# Nanobody substitutions at the surface of an Actinomyces DUF4406 protein

The starting design is a 113-residue nanobody directed at a DUF4406 domain-containing protein from Actinomyces. All structures and outcomes described here come from computation, and no affinity has been measured.

Target sequence: MRLYIAGPITGTDDFQAAFSNAAKDLREAGYDVRNPAAISPDAAMEKRRPRDTSWQMWMRVTTAMLATCDGVALLPGWRASRGAMVEADWAEAIGLPVMEIDDWLEERRYA

Starting nanobody: QVQLVESGGGLVQPGRSLRLSCAASGYTLGLGVTAWYRQAPGKQRELVASIFWSGVTKYADSVKGRFTISRDNGKNTVYLQMNSLKPEDTAVYYCNVKRGDYWGQGTQVTVSS

In silico complex, binder last:
Amino acid sequence: MRLYIAGPITGTDDFQAAFSNAAKDLREAGYDVRNPAAISPDAAMEKRRPRDTSWQMWMRVTTAMLATCDGVALLPGWRASRGAMVEADWAEAIGLPVMEIDDWLEERRYA
Amino acid sequence: QVQLVESGGGLVQPGRSLRLSCAASGYTLGLGVTAWYRQAPGKQRELVASIFWSGVTKYADSVKGRFTISRDNGKNTVYLQMNSLKPEDTAVYYCNVKRGDYWGQGTQVTVSS
């Protein structure tokens, strides 16, 4: 089962560590993981349309990654993240499970 | 707009059973974690049972073997079957959807001679 990690990036110090730590925890629990914070900025810039804002560019790139996943794992602070809110709504609209990281880990313990 | 409506509470004698229902609109219960909580007067709200998107369930120790949480995806409804009720089970029971922190208004369960 492949999980996409959603959480705050913009305005968050050390966000790559938060995403990497979550990816490690989920992989140790047996999930396959897609970490959008690991996407190269240079690779994302190659896909930017001339009129895209930075946010629009990143959303296009990360949504493409999300579309390959089976569920969404929410980091702490996700409610303050515009991108994470959009990703959670999009995932639910297409019938994917959306839970906080602690819930994904807890379910694995009881499975 | 998410709404959770609990029903099925009432006054029953010890040893009897009740089945609570939580009907949801504006959210698909099978996509996250849905839980029953309860709160007795003067006490903190406590987790009773949870059901995950996969159907995995979790129970408080005080209700294991007596209570069963279940979900009907077709009706978008979660149930709590409460068997062998005790006076200690007296509380307002709340349905909760963890994603978005949505709560119902609660349904009163009273277990008394």

Residues are numbered sequentially along each chain, without an antibody numbering scheme. In CDR1, binder L31 lies against target E92 and the G95–P97 loop, and its backbone hydrogen-bonds to that of target V98. In CDR2, binder F52 covers target M99, D103, E106 and E107, while W53 reaches target M1, P97, M99 and W104. CDR3 supplies salt bridges, from binder K98 to target E100 and D103, and from binder R99 to target D89 and E92.

## 1. Y27R+F52Y+D101T

Y27R+F52Y+D101T is predicted to bind about as tightly as the starting design. Binder R27 forms a salt bridge with target E92, T101 hydrogen-bonds to target R79, and Y52 keeps the phenylalanine's contacts. Binder K98 loses its bridge to target E100, which may offset the gains. The starting design is kept.

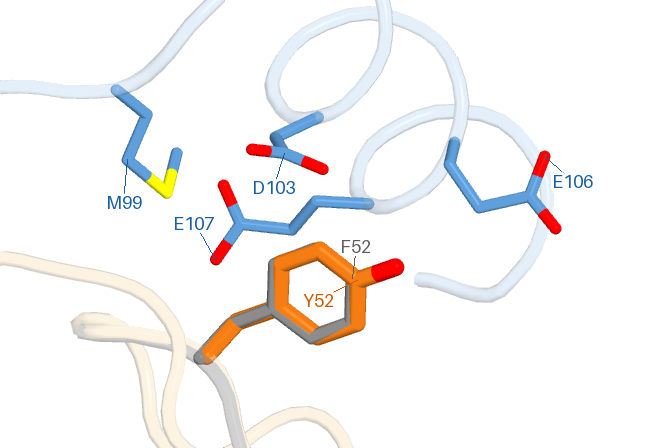
F52Y beside target M99, D103, E106 and E107, with the old side chain gray, the new one orange and target residues blue. Throughout, dashed lines are the polar contacts of just the one model drawn; the text counts only contacts that most of the models share.

## 2. G32I+F52R+S54N

With G32I+F52R+S54N, the nanobody is expected to be a far weaker binder. The model cannot place it reliably, so no new contacts can be read. Crowding at binder position 32, or loss of the ring over target M99, could contribute.

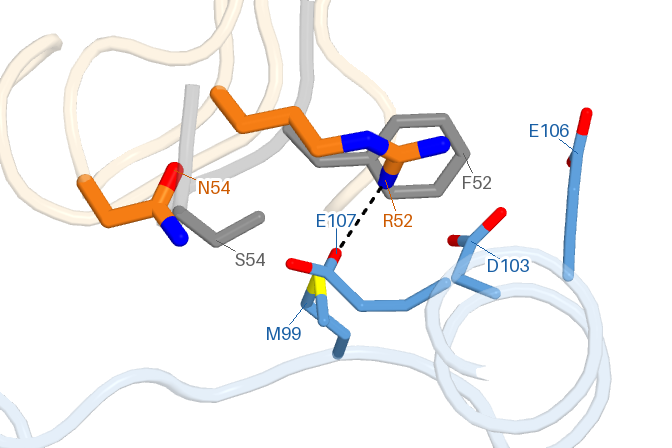
F52R and S54N with target M99, D103, E106 and E107.

## 3. R99Y

R99Y is predicted to bind more weakly. The tyrosine lies against target L74, W78, A88 and V98 and hydrogen-bonds to D89, but the arginine's salt bridges to target D89 and E92 are gone. Here, nonpolar contact apparently fails to replace the positive charge.

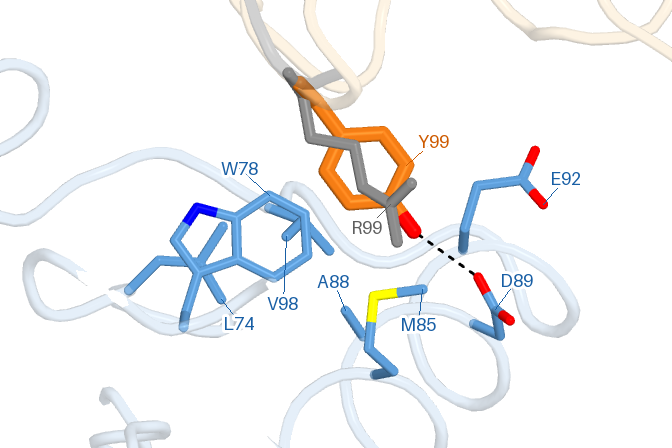
R99Y among target L74, W78, A88, D89, E92 and V98.

## 4. L31F

Predicted binding is much weaker for L31F. The backbone bond to target V98 survives, but the phenylalanine contacts only target G95, giving up E92, L96 and P97. A rigid ring seems to fit this loop less well than branched leucine.

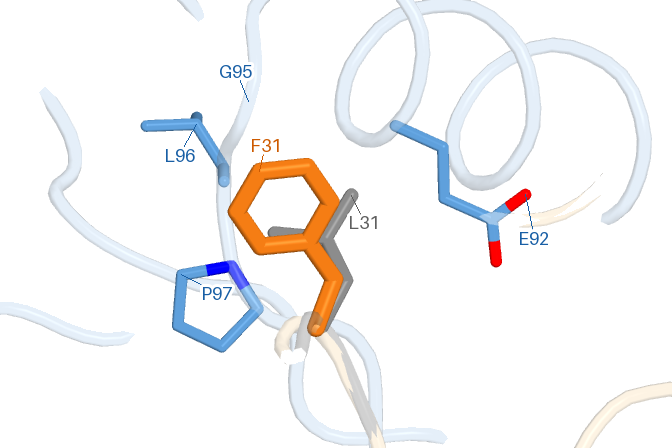
L31F beside target E92, G95, L96 and P97.

## 5. R99E

R99E is expected to be a much weaker binder. The glutamate gains a backbone hydrogen bond with target R79, but loses the salt bridges to target D89 and E92 and sits near target D103. Repulsion between like charges probably compounds the loss.

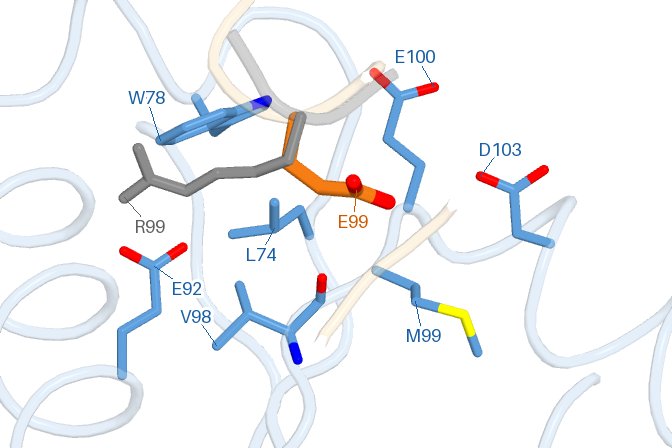
R99E with target W78, E92, V98, M99 and D103.

## 6. Y27S

Y27S leaves predicted binding essentially unchanged. Tyrosine and serine both only graze target E92, suggesting that this side chain contributes little in the starting arrangement. The substitution is not retained.

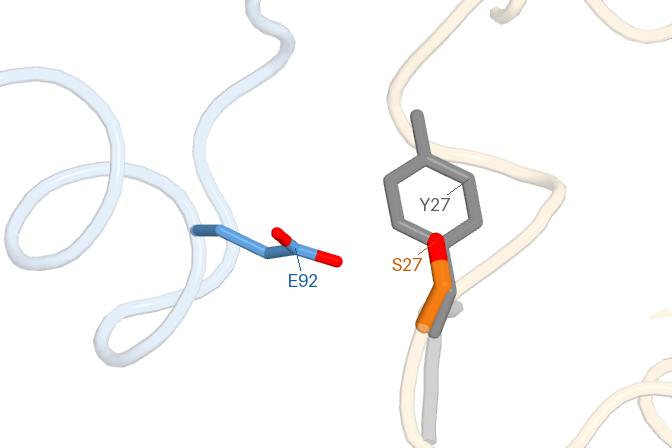
Y27S near target E92.

## 7. L31W+F52V+S54Y

The variant L31W+F52V+S54Y is predicted to bind far more weakly, and no dependable arrangement of the complex emerges. Tryptophan may suit the target's G95–P97 loop as poorly as phenylalanine did, although the other substitutions could also be responsible.

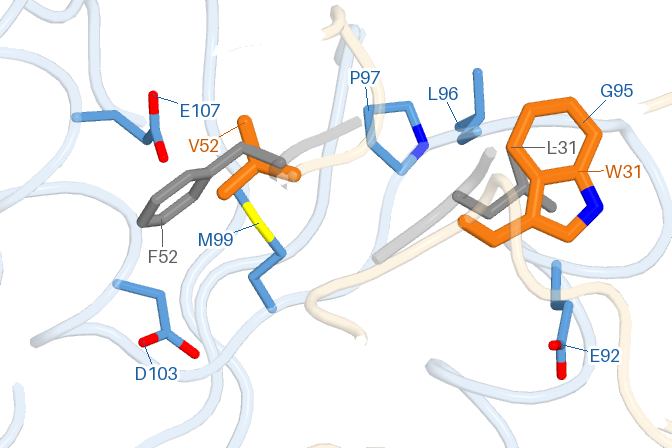
L31W and F52V with target G95, L96, P97, M99 and D103.

## 8. L31M+F52L+R99Q

A far weaker binder is expected from L31M+F52L+R99Q. Binder M31 keeps the target loop but loses E92, L52 loses target M99, and neutral Q99 forms no salt bridge with target D89 or E92. The missing charge is a plausible cause, though it is not isolated here.

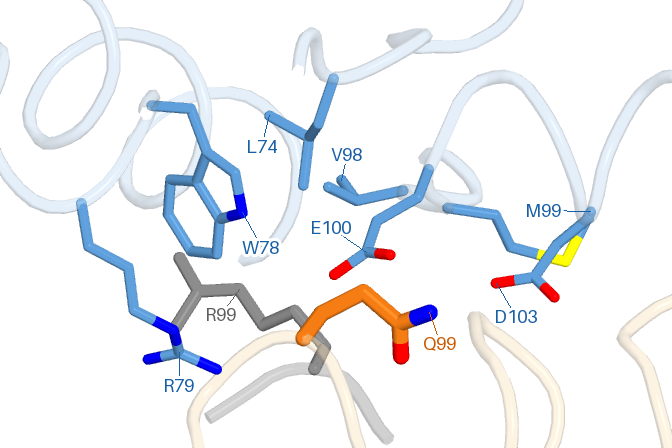
R99Q with target L74, W78, R79, V98 and M99.

## 9. F52Y+V56I+R99K

F52Y+V56I+R99K is predicted to bind about as well as the starting design, which remains the best design so far. Binder Y52 loses target M99, and I56 loses target A111. Binder K99 bridges to target E92, though not D89, and lies along target L74, W78 and V98, so lysine may preserve enough of arginine's role.

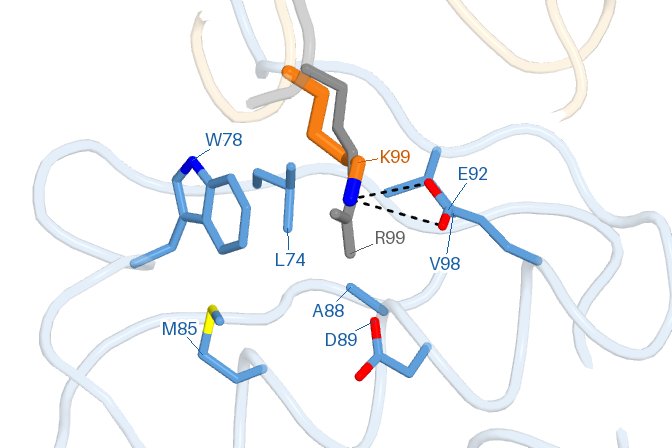
R99K among target L74, W78, D89, E92 and V98.

## 10. G100D

G100D makes no appreciable difference to predicted binding and is not kept. Like the glycine, the aspartate only brushes target W78 and R79, forming no salt bridge. Neighboring contacts shift without evident net effect.

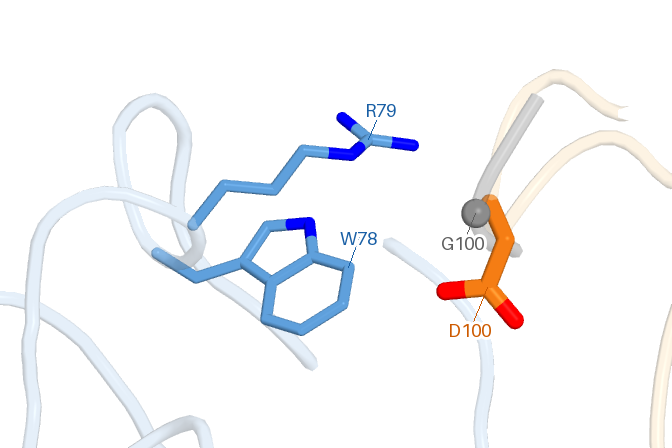
G100D near target W78 and R79.

## 11. S54L

S54L is predicted to bind more tightly and becomes the best design so far. Serine's hydrogen bond to target E107 gives way to leucine resting against that residue, and backbone hydrogen bonds now link binder W53, L54, G55 and V56 with E107. Although W53 loses its earlier E107 contacts, the loop as a whole seems to grip this helix residue better.

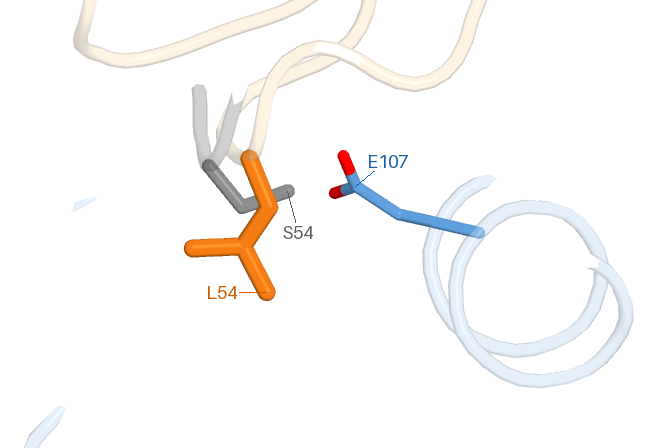
S54L beside target E107.

## 12. G32F+L54D+G100Y

Adding G32F+L54D+G100Y to the S54L design gives a much weaker predicted binder, whose position on the target is uncertain. Binder D54 would bring a negative charge toward target E107, and both glycines gain bulky rings, but these possible effects cannot be separated.

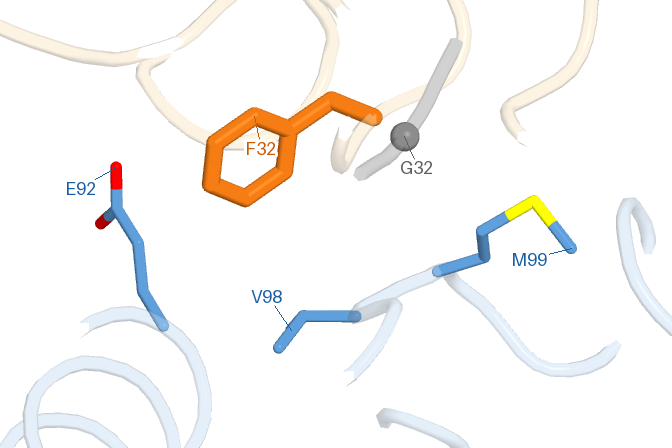
G32F with target E92, V98 and M99.

## 13. F52L+R99Y+D101R

F52L+R99Y+D101R is expected to be a stronger binder than the S54L design and is carried forward. Binder L52 keeps the phenylalanine's contacts. Binder Y99 gives up the arginine's salt bridges, lies against target W78 and M99, and hydrogen-bonds to target D103 and the E100 backbone. Target D89 now pairs with binder K98 and with R101, which also touches target M85, while binder K58 switches from target E106 to D103.

R99Y alone weakened predicted binding, so tyrosine may be acceptable here because other positive residues take over at target D89.

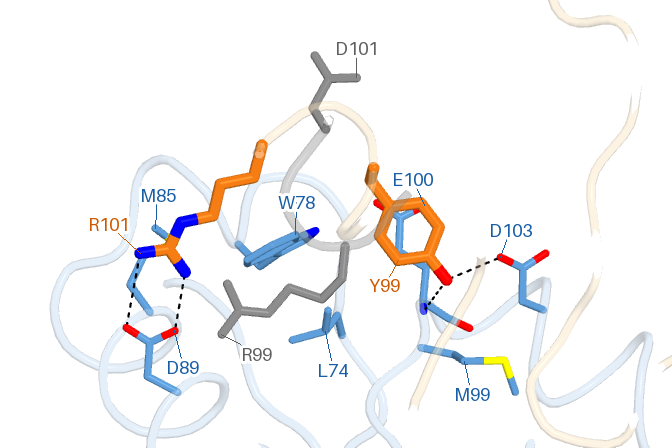
R99Y and D101R with target W78, M85, D89, M99, E100 and D103.

## 14. G32F

On its own, G32F is predicted to bind far more weakly than the best design so far. The glycine had only marginal contact with target V98 and M99, whereas the ring presses against target E92 and V98. These added contacts do not explain the decline.

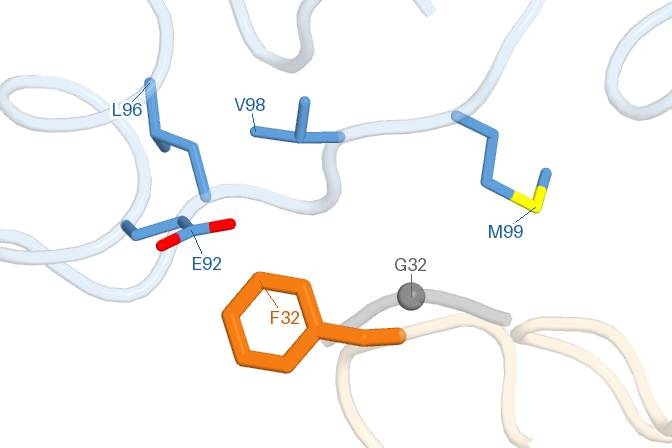
G32F beside target E92, L96, V98 and M99.

## 15. G32F+V33P+L54G

G32F+V33P+L54G is predicted to bind more tightly and becomes the best design so far. Binder F32 again meets target E92 and V98, P33 keeps target M99 but loses D103, and G54 retains the backbone bond to target E107. Binder Y27 gains a hydrogen bond to target E92, and L31 gains contact with target L96.

The outcome with F32 therefore depends on V33P, L54G or both. Proline may shape CDR1 to accommodate the ring, but no variant tests this separately.

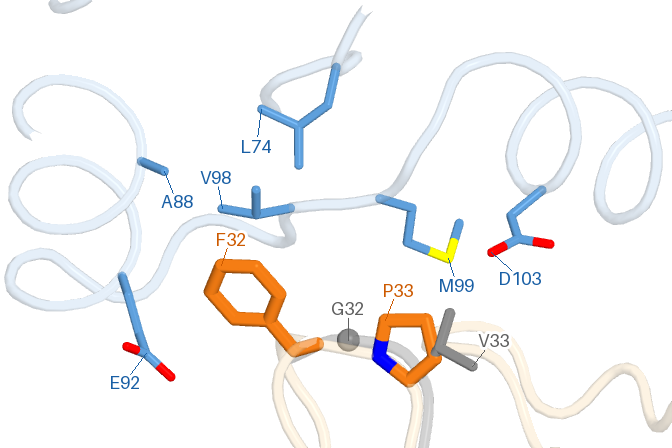
V33P and G32F with target E92, V98, M99 and D103.

## 16. Y27W+F32L+L52H

Y27W+F32L+L52H is expected to be a far weaker binder than the best design so far. Binder W27 loses the hydrogen bond to target E92, L32 no longer reaches target V98, and H52 loses target E106 and E107. Binder V56 also loses its backbone bond to target E107. Both loops appear less well seated, with no single substitution identifiable as the cause.

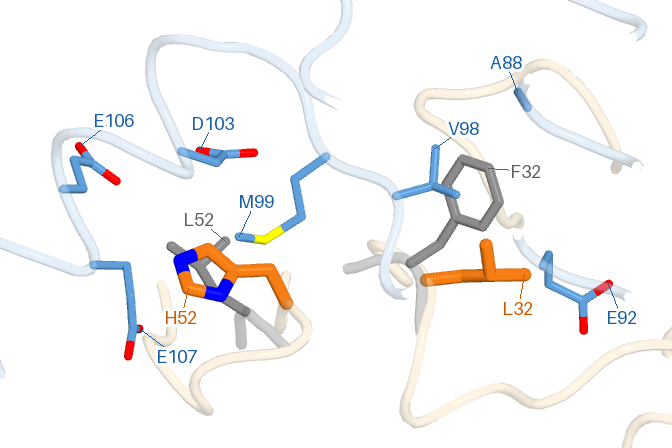
L52H and F32L with target E92, V98, M99, D103, E106 and E107.

## 17. Y99E

Y99E is predicted to bind much more weakly. The glutamate loses contact with target L74 and M99, along with the hydrogen bonds to target E100 and D103, and sits close to both of those acids. As with R99E, charge repulsion is a likely contributor.

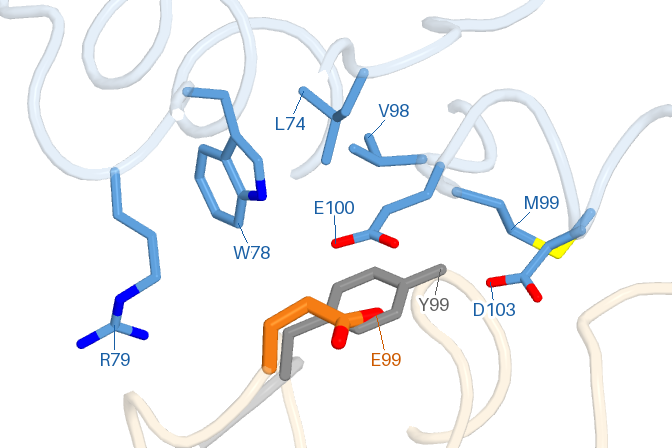
Y99E among target L74, W78, M99, E100 and D103.

## The final design and what the target favors

The best design overall is variant 15, which carries G32F+V33P+F52L+S54G+R99Y+D101R relative to the start. It is predicted to bind far more tightly than the starting design, and its interface is modelled with confidence.

Final nanobody: QVQLVESGGGLVQPGRSLRLSCAASGYTLGLFPTAWYRQAPGKQRELVASILWGGVTKYADSVKGRFTISRDNGKNTVYLQMNSLKPEDTAVYYCNVKYGRYWGQGTQVTVSS

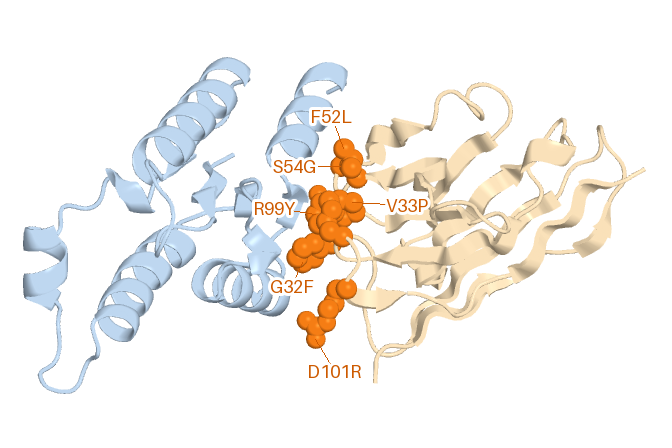
The final complex, with the target pale blue, the binder pale orange and side chains that differ from the start as orange spheres.

The predictions favor a binder that covers the target's nonpolar surface around P97, V98 and M99 while satisfying the surrounding acids. In CDR1, they favor leucine at position 31 against the target loop, with a backbone bond to target V98. Phenylalanine at 32 is favored only in company with P33 and G54, a setting in which binder Y27 hydrogen-bonds to target E92.

In CDR2, leucine or an aromatic residue at 52 and tryptophan at 53 cover target M99. Positions 54–56 hold target E107 through backbone hydrogen bonds, with either leucine or glycine at 54, and binder K58 pairs with target D103.

In CDR3, the predictions favor positive charge facing target D89 and E92, supplied by arginine or lysine at 99 or, in the final design, by binder K98. That last arrangement leaves Y99 free to lie against target L74, W78 and M99. Binder R101 accompanies the change but has no clear final contact. The substitutions to avoid are an acid at binder position 99, a large ring at 31, phenylalanine at 32 on its own, and removal of the charge at 99 without another partner for the target's acids.